The target was a nuclease: MRESKIERDFCKYATKSGCIAYKFSSPARRGVPDRLIVCPNGVSFFIEFKNETGNLSVMQLREIQKLRDRGQRVYVCDHKGQAETILDLELTGAV

The starting binder was a nanobody, numbered sequentially along its chain: QVQLQESGGGLVQAGGSLRLSCAASGNTSDLYVMGWYRQAPGKEREFVAAIRLDGITLYADSVKGRFTISRDNAKNTVYLQMNSLKPEDTAVYYCASFSGEYWGQGTQVTVSS

Predicted starting complex, target first:
């Protein structure tokens, strides 16, 4: 499970930072993001972890757009440092 | 879909300054967090700076105090002001949207001694 290393490392970082990194799924919908991250002060966002060699499917792209259309922040990351930077920015803005 | 166009790279003497620009076009809802990465030959891509739509910034320790990221939301453009440049700053600089998989093609910055 290639995404599990980057995703696992990020989830540890998020937990250490005071967030909950829920595995996100919807039985009736395909293509939802991998994780919903819930942080202090009402901060939440979705994050999809993508292998360096993998592409997002059409269904994933559609679901991400539906979430964004409803004002949700959805990030797509293929690099550990990028995911941690996103979290740091989200937490910095929570003050 | 977002297209990112970088400009402002070049050759500069150590101690000098450059200003990079990244103009974005397309679906602006993907532009909540924008930023810069860089990659030197034989090294991993490295985070440089990021800025949120509301102006909150984050910098890599190696550039703090020397680089300033800013954005003009009316123009959907992000800037990286690079001062006190060092040979170690030599790299291809990439503009990125953090809310998607959009990257610019990169602009070369070369700092000579």
């Amino acid at each position: 499970m290639r995404e599990s290393k980057i995703e696992r490392d990020f989830c540890k970082y998020a937990t250490k930072s005071g967030c909950i990194a829920y595995k996100f799924s919807s039985p009736a919908r395909r293509g939802v993001p991998d994780r919903l991250i819930v942080c202090p002060n009402g901060v939440s966002f979705f994050i999809e972890f993508k292998n360096e060699t993998g592409n997002l499917s059409v269904m994933q792209l559609r679901e991400i757009q539906k979430l964004r259309d409803r004002g949700q922040r959805v990030y797509v990351c293929d690099h550990k440092g990028q995911a941690e930077t996103i979290l740091d920015l989200e937490l910095t803005g929570a003050v | 879909q977002v297209q990112l166009q970088e400009s402002g790279g070049g050759l500069v003497q150590a101690g000098g300054s450059l200003r990079l620009s990244c103009a974005a076009s397309g679906n602006t809802s993907d532009l909540y967090v924008m930023g810069w990465y860089r990659q030197a030959p034989g090294k991993e891509r490295e985070f440089v700076a990021a800025i949120r739509l509301d102006g909150i910034t984050l910098y890599a320790d190696s550039v703090k105090g020397r680089f300033t990221i800013s954005r003009d939301n009316a123009k959907n453009t992000v800037y990286l002001q690079m001062n006190s440049l060092k040979p170690e700053d030599t790299a291809v600089y990439y503009c990125a949207s953090f809310s998607g998989e959009y990257w610019g093609q990169g602009t070369q910055v070369t700092v000579s001694s």

The site was a helix, a neighbouring strand and adjoining loops. The nanobody's CDRs covered target residues including Tyr75, Thr85, Ile86 and Leu89, while its Asp30 and Arg45 formed salt bridges with the target's Arg68 and Asp78. All structures and outcomes here were computed, not measured.

## Design 1

R52N/S99R/E101D changed two CDRs. In CDR2, Arg52 had packed against target Leu89 and hydrogen-bonded to its backbone. In CDR3, Ser99 had contacted target Arg68 and Tyr75, while Glu101 only grazed the surface. Checked in silico, this looked like a downgrade. No reliable pose emerged, so the cause was unclear.

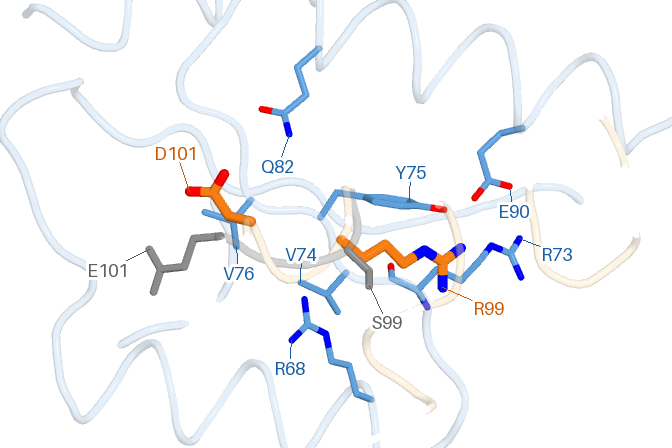
S99R/E101D overlaid on the earlier pose near target Arg68 and Tyr75, with old side chains gray, new ones orange and target residues blue. In every panel, a dashed line is a polar contact in that particular model; some don't hold up in repeat predictions, and the text doesn't count them.

## Design 2

N27S/R52W/E101P replaced Arg52 again, plus Glu101 and CDR1's Asn27, which brushed target Gln65. My read of the prediction was a probable loss in affinity. The placement was uncertain, though tryptophan's bulk or proline's rigidity could have interfered.

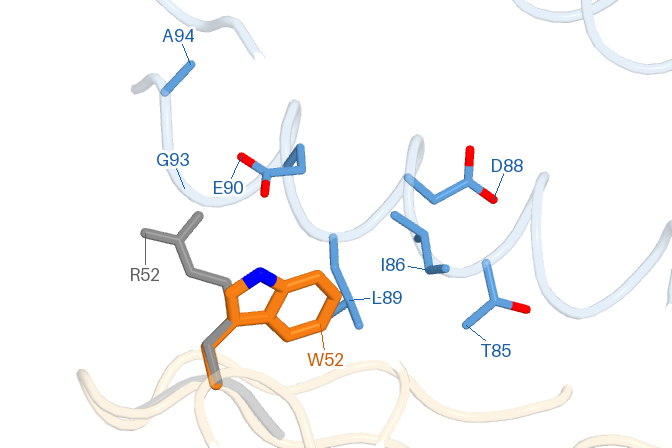
R52W overlaid on the earlier pose by target Leu89 and Glu90.

## Design 3

D30S/S99N altered two partners of target Arg68: CDR1's Asp30, with its salt bridge, and Ser99, with its backbone hydrogen bond. Predicted binding was essentially unaltered. Ser30 hardly reached Arg68, but Asn99 kept the backbone bond, suggesting that the salt bridge was dispensable.

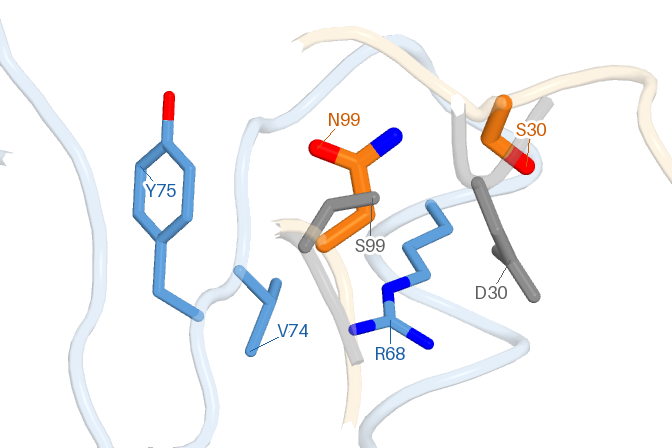
D30S/S99N near target Arg68 and Tyr75.

## Design 4

Y32N/S99T swapped CDR1's Tyr32, which rested on target Arg73, and Ser99. As modelled, it left binding about as it was. Asn32 nearly lost Arg73, and Thr99 touched Tyr75 without bonding to Arg68, so neither lost contact seemed essential.

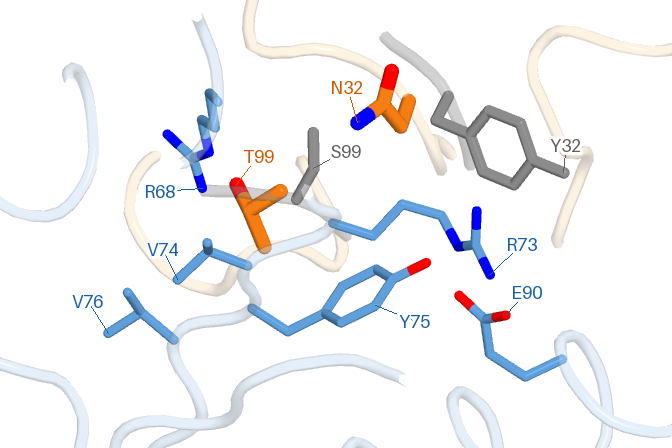
Y32N/S99T near target Arg73 and Tyr75.

## Design 5

A50N/R52G/S99A changed Ser99 and two CDR2 residues lying against target Leu89, Ala50 and Arg52. This left a weaker predicted binder, with no trustworthy pose. Putting a larger polar group against leucine while removing the neighbouring side chain may have spoiled the packing.

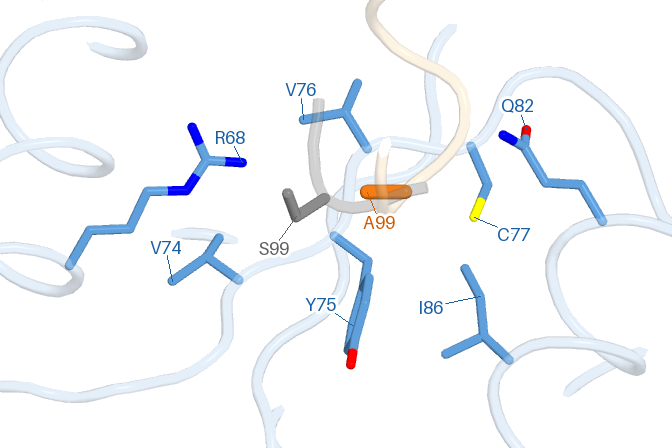
S99A overlaid on the earlier pose near target Arg68 and Tyr75.

## Design 6

A50H/R52Q/S99I revisited those positions, facing target Leu89, Arg68 and Tyr75. The computed verdict was detrimental. The complex was too uncertain to interpret, although histidine may have needed more room than Ala50 had occupied.

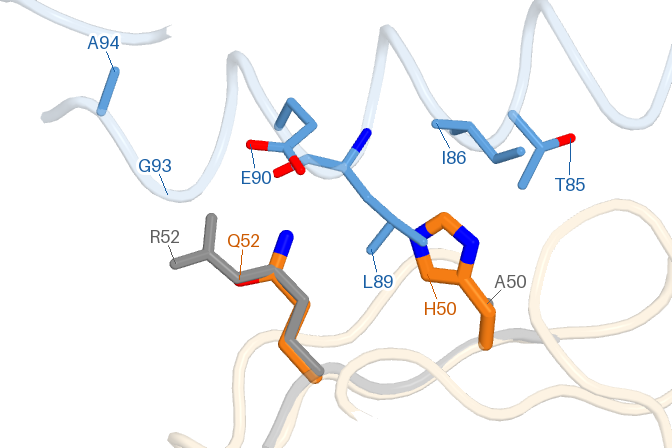
A50H/R52Q overlaid on the earlier pose around target Leu89.

## Design 7

R52Y/L58W put aromatics in place of Arg52 and CDR2's Leu58, which touched target Thr85 and Leu89. In silico, it looked like a step down. No convincing pose formed, perhaps because two large rings crowded the helix.

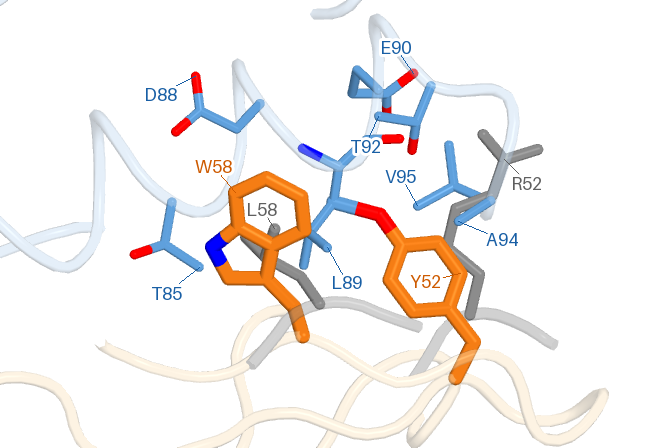
R52Y/L58W near target Thr85, Leu89 and Thr92.

## Design 8

N27D/A50V/G100Q altered Ala50, on target Leu89, and two marginal contacts, Asn27 near target Gln65 and CDR3's Gly100 near target Val76. I read the model as a likely drop in affinity. With no dependable pose, crowding at position 50 and lost glycine flexibility both remained possible.

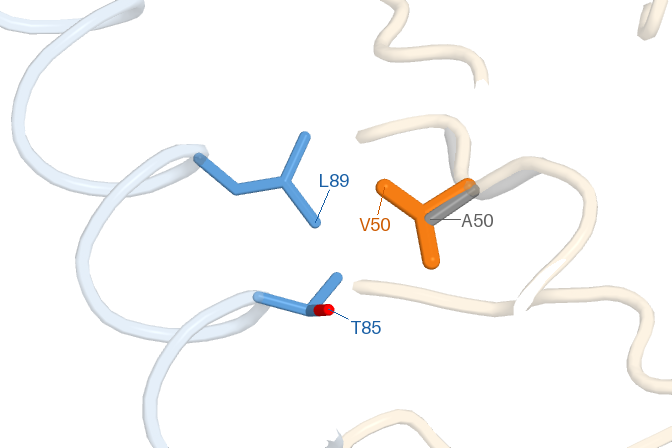
A50V overlaid on the earlier pose beside target Thr85 and Leu89.

## Design 9

L58F/F98Y changed Leu58 and CDR3's Phe98, which sat against target Gln82, Thr85 and Ile86. Following these mutations, predicted binding was reduced and the pose was unresolved. Tyrosine's extra hydroxyl might have fitted poorly against the helix, but L58F could equally have been responsible.

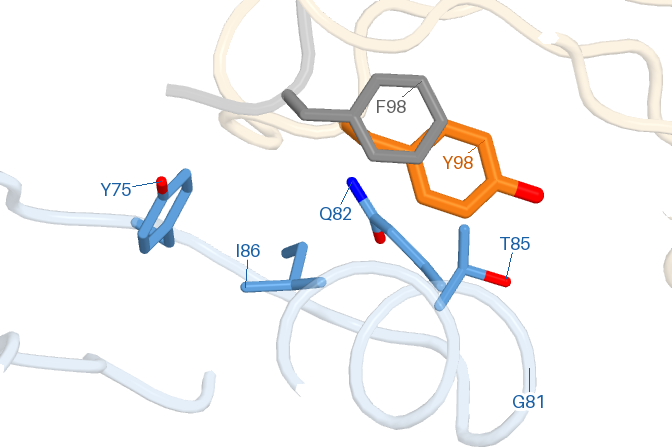
F98Y near target Gln82, Thr85 and Ile86.

## Design 10

V33S/R52N/E101D replaced CDR1's Val33, which packed on target Tyr75 and Leu89, along with Arg52 and the loosely engaged Glu101. The combination strengthened modelled binding and became the current lead.

Ser33 and Asn52 made only glancing contacts, but Asp101 settled against target Val76 and Cys77 and formed a salt bridge with target Lys50, despite the nearby negative Asp78. Binder Tyr32 gained a hydrogen bond to Arg68, and Phe98 a backbone bond to Val76. Smaller side chains may have let CDR3 seat closer. Design 1 had shared R52N/E101D, so the difference lay in adding V33S, omitting S99R, or both.

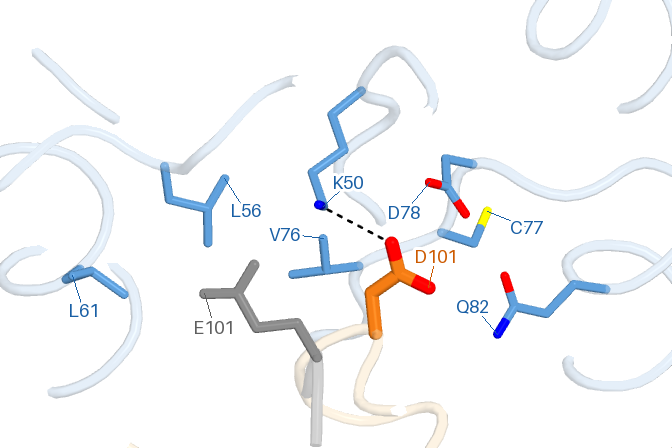
E101D among target Lys50, Val76, Cys77 and Asp78.

## Design 11

A50S/I56R/S99R changed the current lead's Ala50, CDR2's Ile56 and Ser99, which contacted target Leu89, Thr92 and Arg68, respectively. It left a far weaker predicted binder. No credible pose remained to show whether the two added positive charges were responsible.

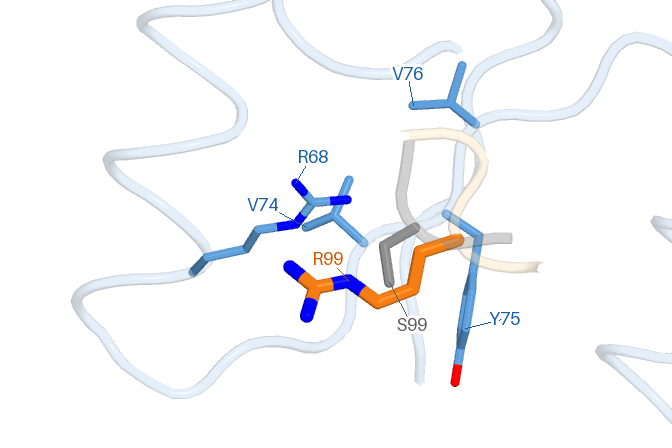
S99R near target Arg68 and Tyr75.

## Design 12

L58Y/F98M replaced Leu58, now touching only target Leu89, and Phe98, which covered Tyr75, Gln82, Thr85 and Ile86 and bonded to Val76. The computed verdict was strongly beneficial, making this the current lead.

The pose shifted. Tyr58 spread over target Asp88, Leu89 and Thr92, and Met98 packed on Leu89. Binder Asn52 now touched target Val95 and hydrogen-bonded to its backbone, and Arg45 regained its Asp78 salt bridge, while CDR1 let go of Arg68 and Arg73. Flexible methionine may have allowed the move and tyrosine's broad face stabilized it, but neither was tested alone.

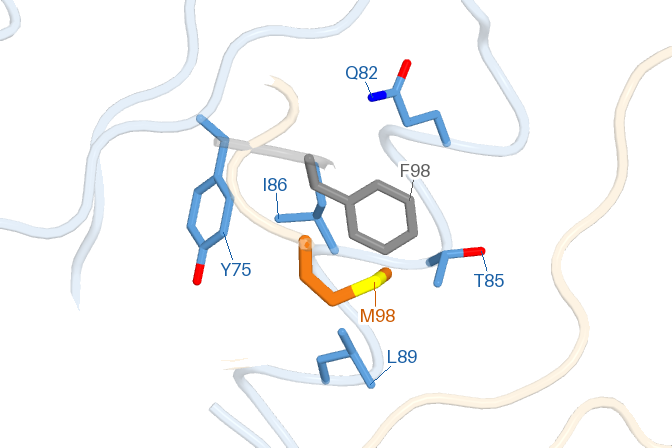
F98M near target Tyr75, Ile86 and Leu89.

## Design 13

I56R/S99R changed Ile56, now against target Ala94, and Ser99, now backbone-bonded to target Val76. Checked in silico, it looked like a major downgrade. Arg99 kept that bond and lay against the like-charged Arg68. Arg56 bonded to target Gly93's backbone, but Asn52 lost Val95 and Tyr58 lost Asp88, suggesting that CDR2's fit had been disturbed.

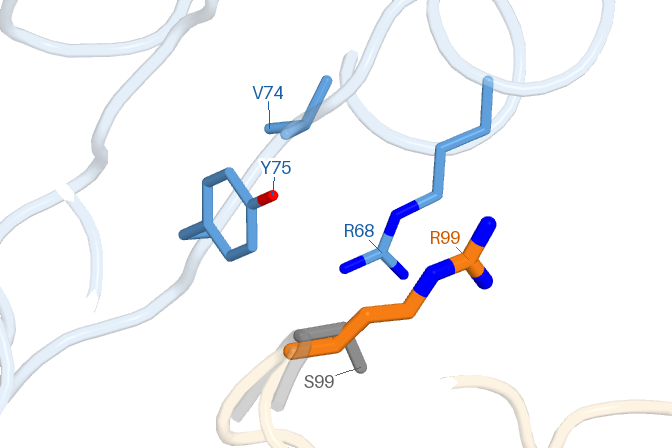
S99R beside target Arg68, Val74 and Tyr75.

## Design 14

N52F/I56N replaced Asn52, which touched target Ala94 and Val95, and Ile56, also on Ala94. My read of the prediction was a large loss in affinity. Phe52 still packed there, but its ring could not supply the hydrogen bond to Val95, and Asn56 made no stable contact. Binder Ala50 and Met98 also left Leu89. Swapping the polar and hydrophobic roles probably mismatched this end of the site.

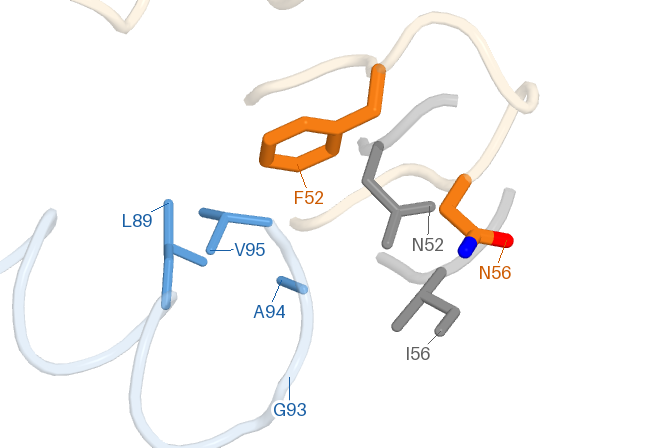
N52F/I56N near target Ala94 and Val95.

## Design 15

A50S/S99R changed Ala50, on target Leu89, and Ser99, bonded to target Val76. Predicted binding was enhanced, and this became the current lead. Ser50 scarcely touched Leu89, while Arg99 kept the backbone bond and packed against Arg68. Arginines can stack despite their charge, but the contacts did not clearly explain the gain. Arg99 had looked the same in design 13, which pointed toward I56R as the liability there.

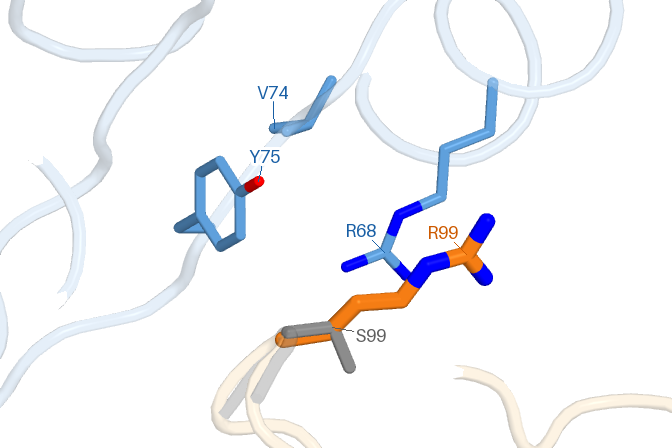
S99R with target Arg68, Val74 and Tyr75.

## Design 16

I56L/D101S altered Ile56, on target Ala94, and Asp101, by then salt-bridged to target Arg68. In the model, it sharply weakened binding. Leu56 kept Ala94, but Ser101 merely skimmed Val76. Binder Arg99 stopped packing on Arg68 and Arg45 lost its backbone bond to target His79, despite new contacts elsewhere. Asp101's charge had plausibly helped the two arginines sit together, though I56L could also have contributed.

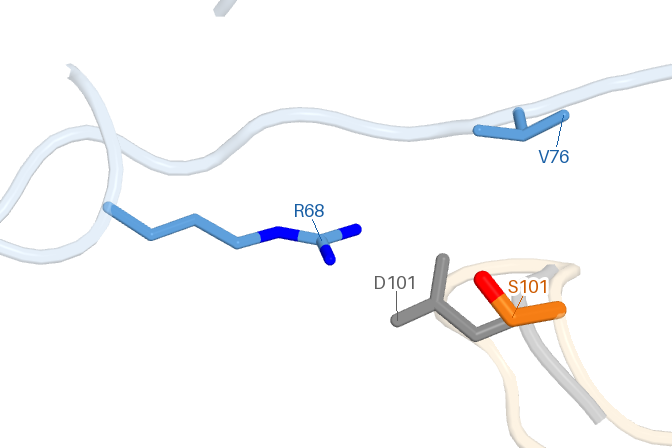
D101S near target Arg68 and Val76.

## What the target wants

Design 15 was the best overall, predicted to bind far better than the start. It carried V33S/A50S/R52N/L58Y/F98M/S99R/E101D: QVQLQESGGGLVQAGGSLRLSCAASGNTSDLYSMGWYRQAPGKEREFVASINLDGITYYADSVKGRFTISRDNAKNTVYLQMNSLKPEDTAVYYCASMRGDYWGQGTQVTVSS

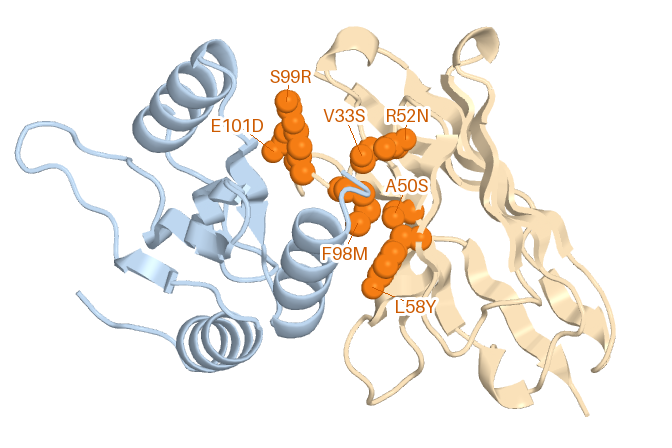
The final complex, with the target pale blue, the binder pale orange and the changed side chains as orange spheres.

Along the target's helix, the predictions favored broad packing from Tyr58 over Asp88, Leu89 and Thr92, supported by framework Tyr37 on Gln82 and Phe47 on Thr85. At the target's tail, they favored a small hydrogen-bonding residue, Asn52, for Val95 and hydrophobic Ile56 for Ala94. On the charged side, they favored Arg45 against target Asp78 and an acid at binder position 101 against Arg68, with Arg99 alongside, backbone-bonded to Val76.

The models also preferred flexible methionine at binder position 98 and small residues at 33 and 50. They disfavored designs that enlarged position 50 beyond serine, put an aromatic at 52, replaced Ile56 or removed the acid at 101. Every mutation came with others, so these preferences were inferred from combinations and could change with the pose.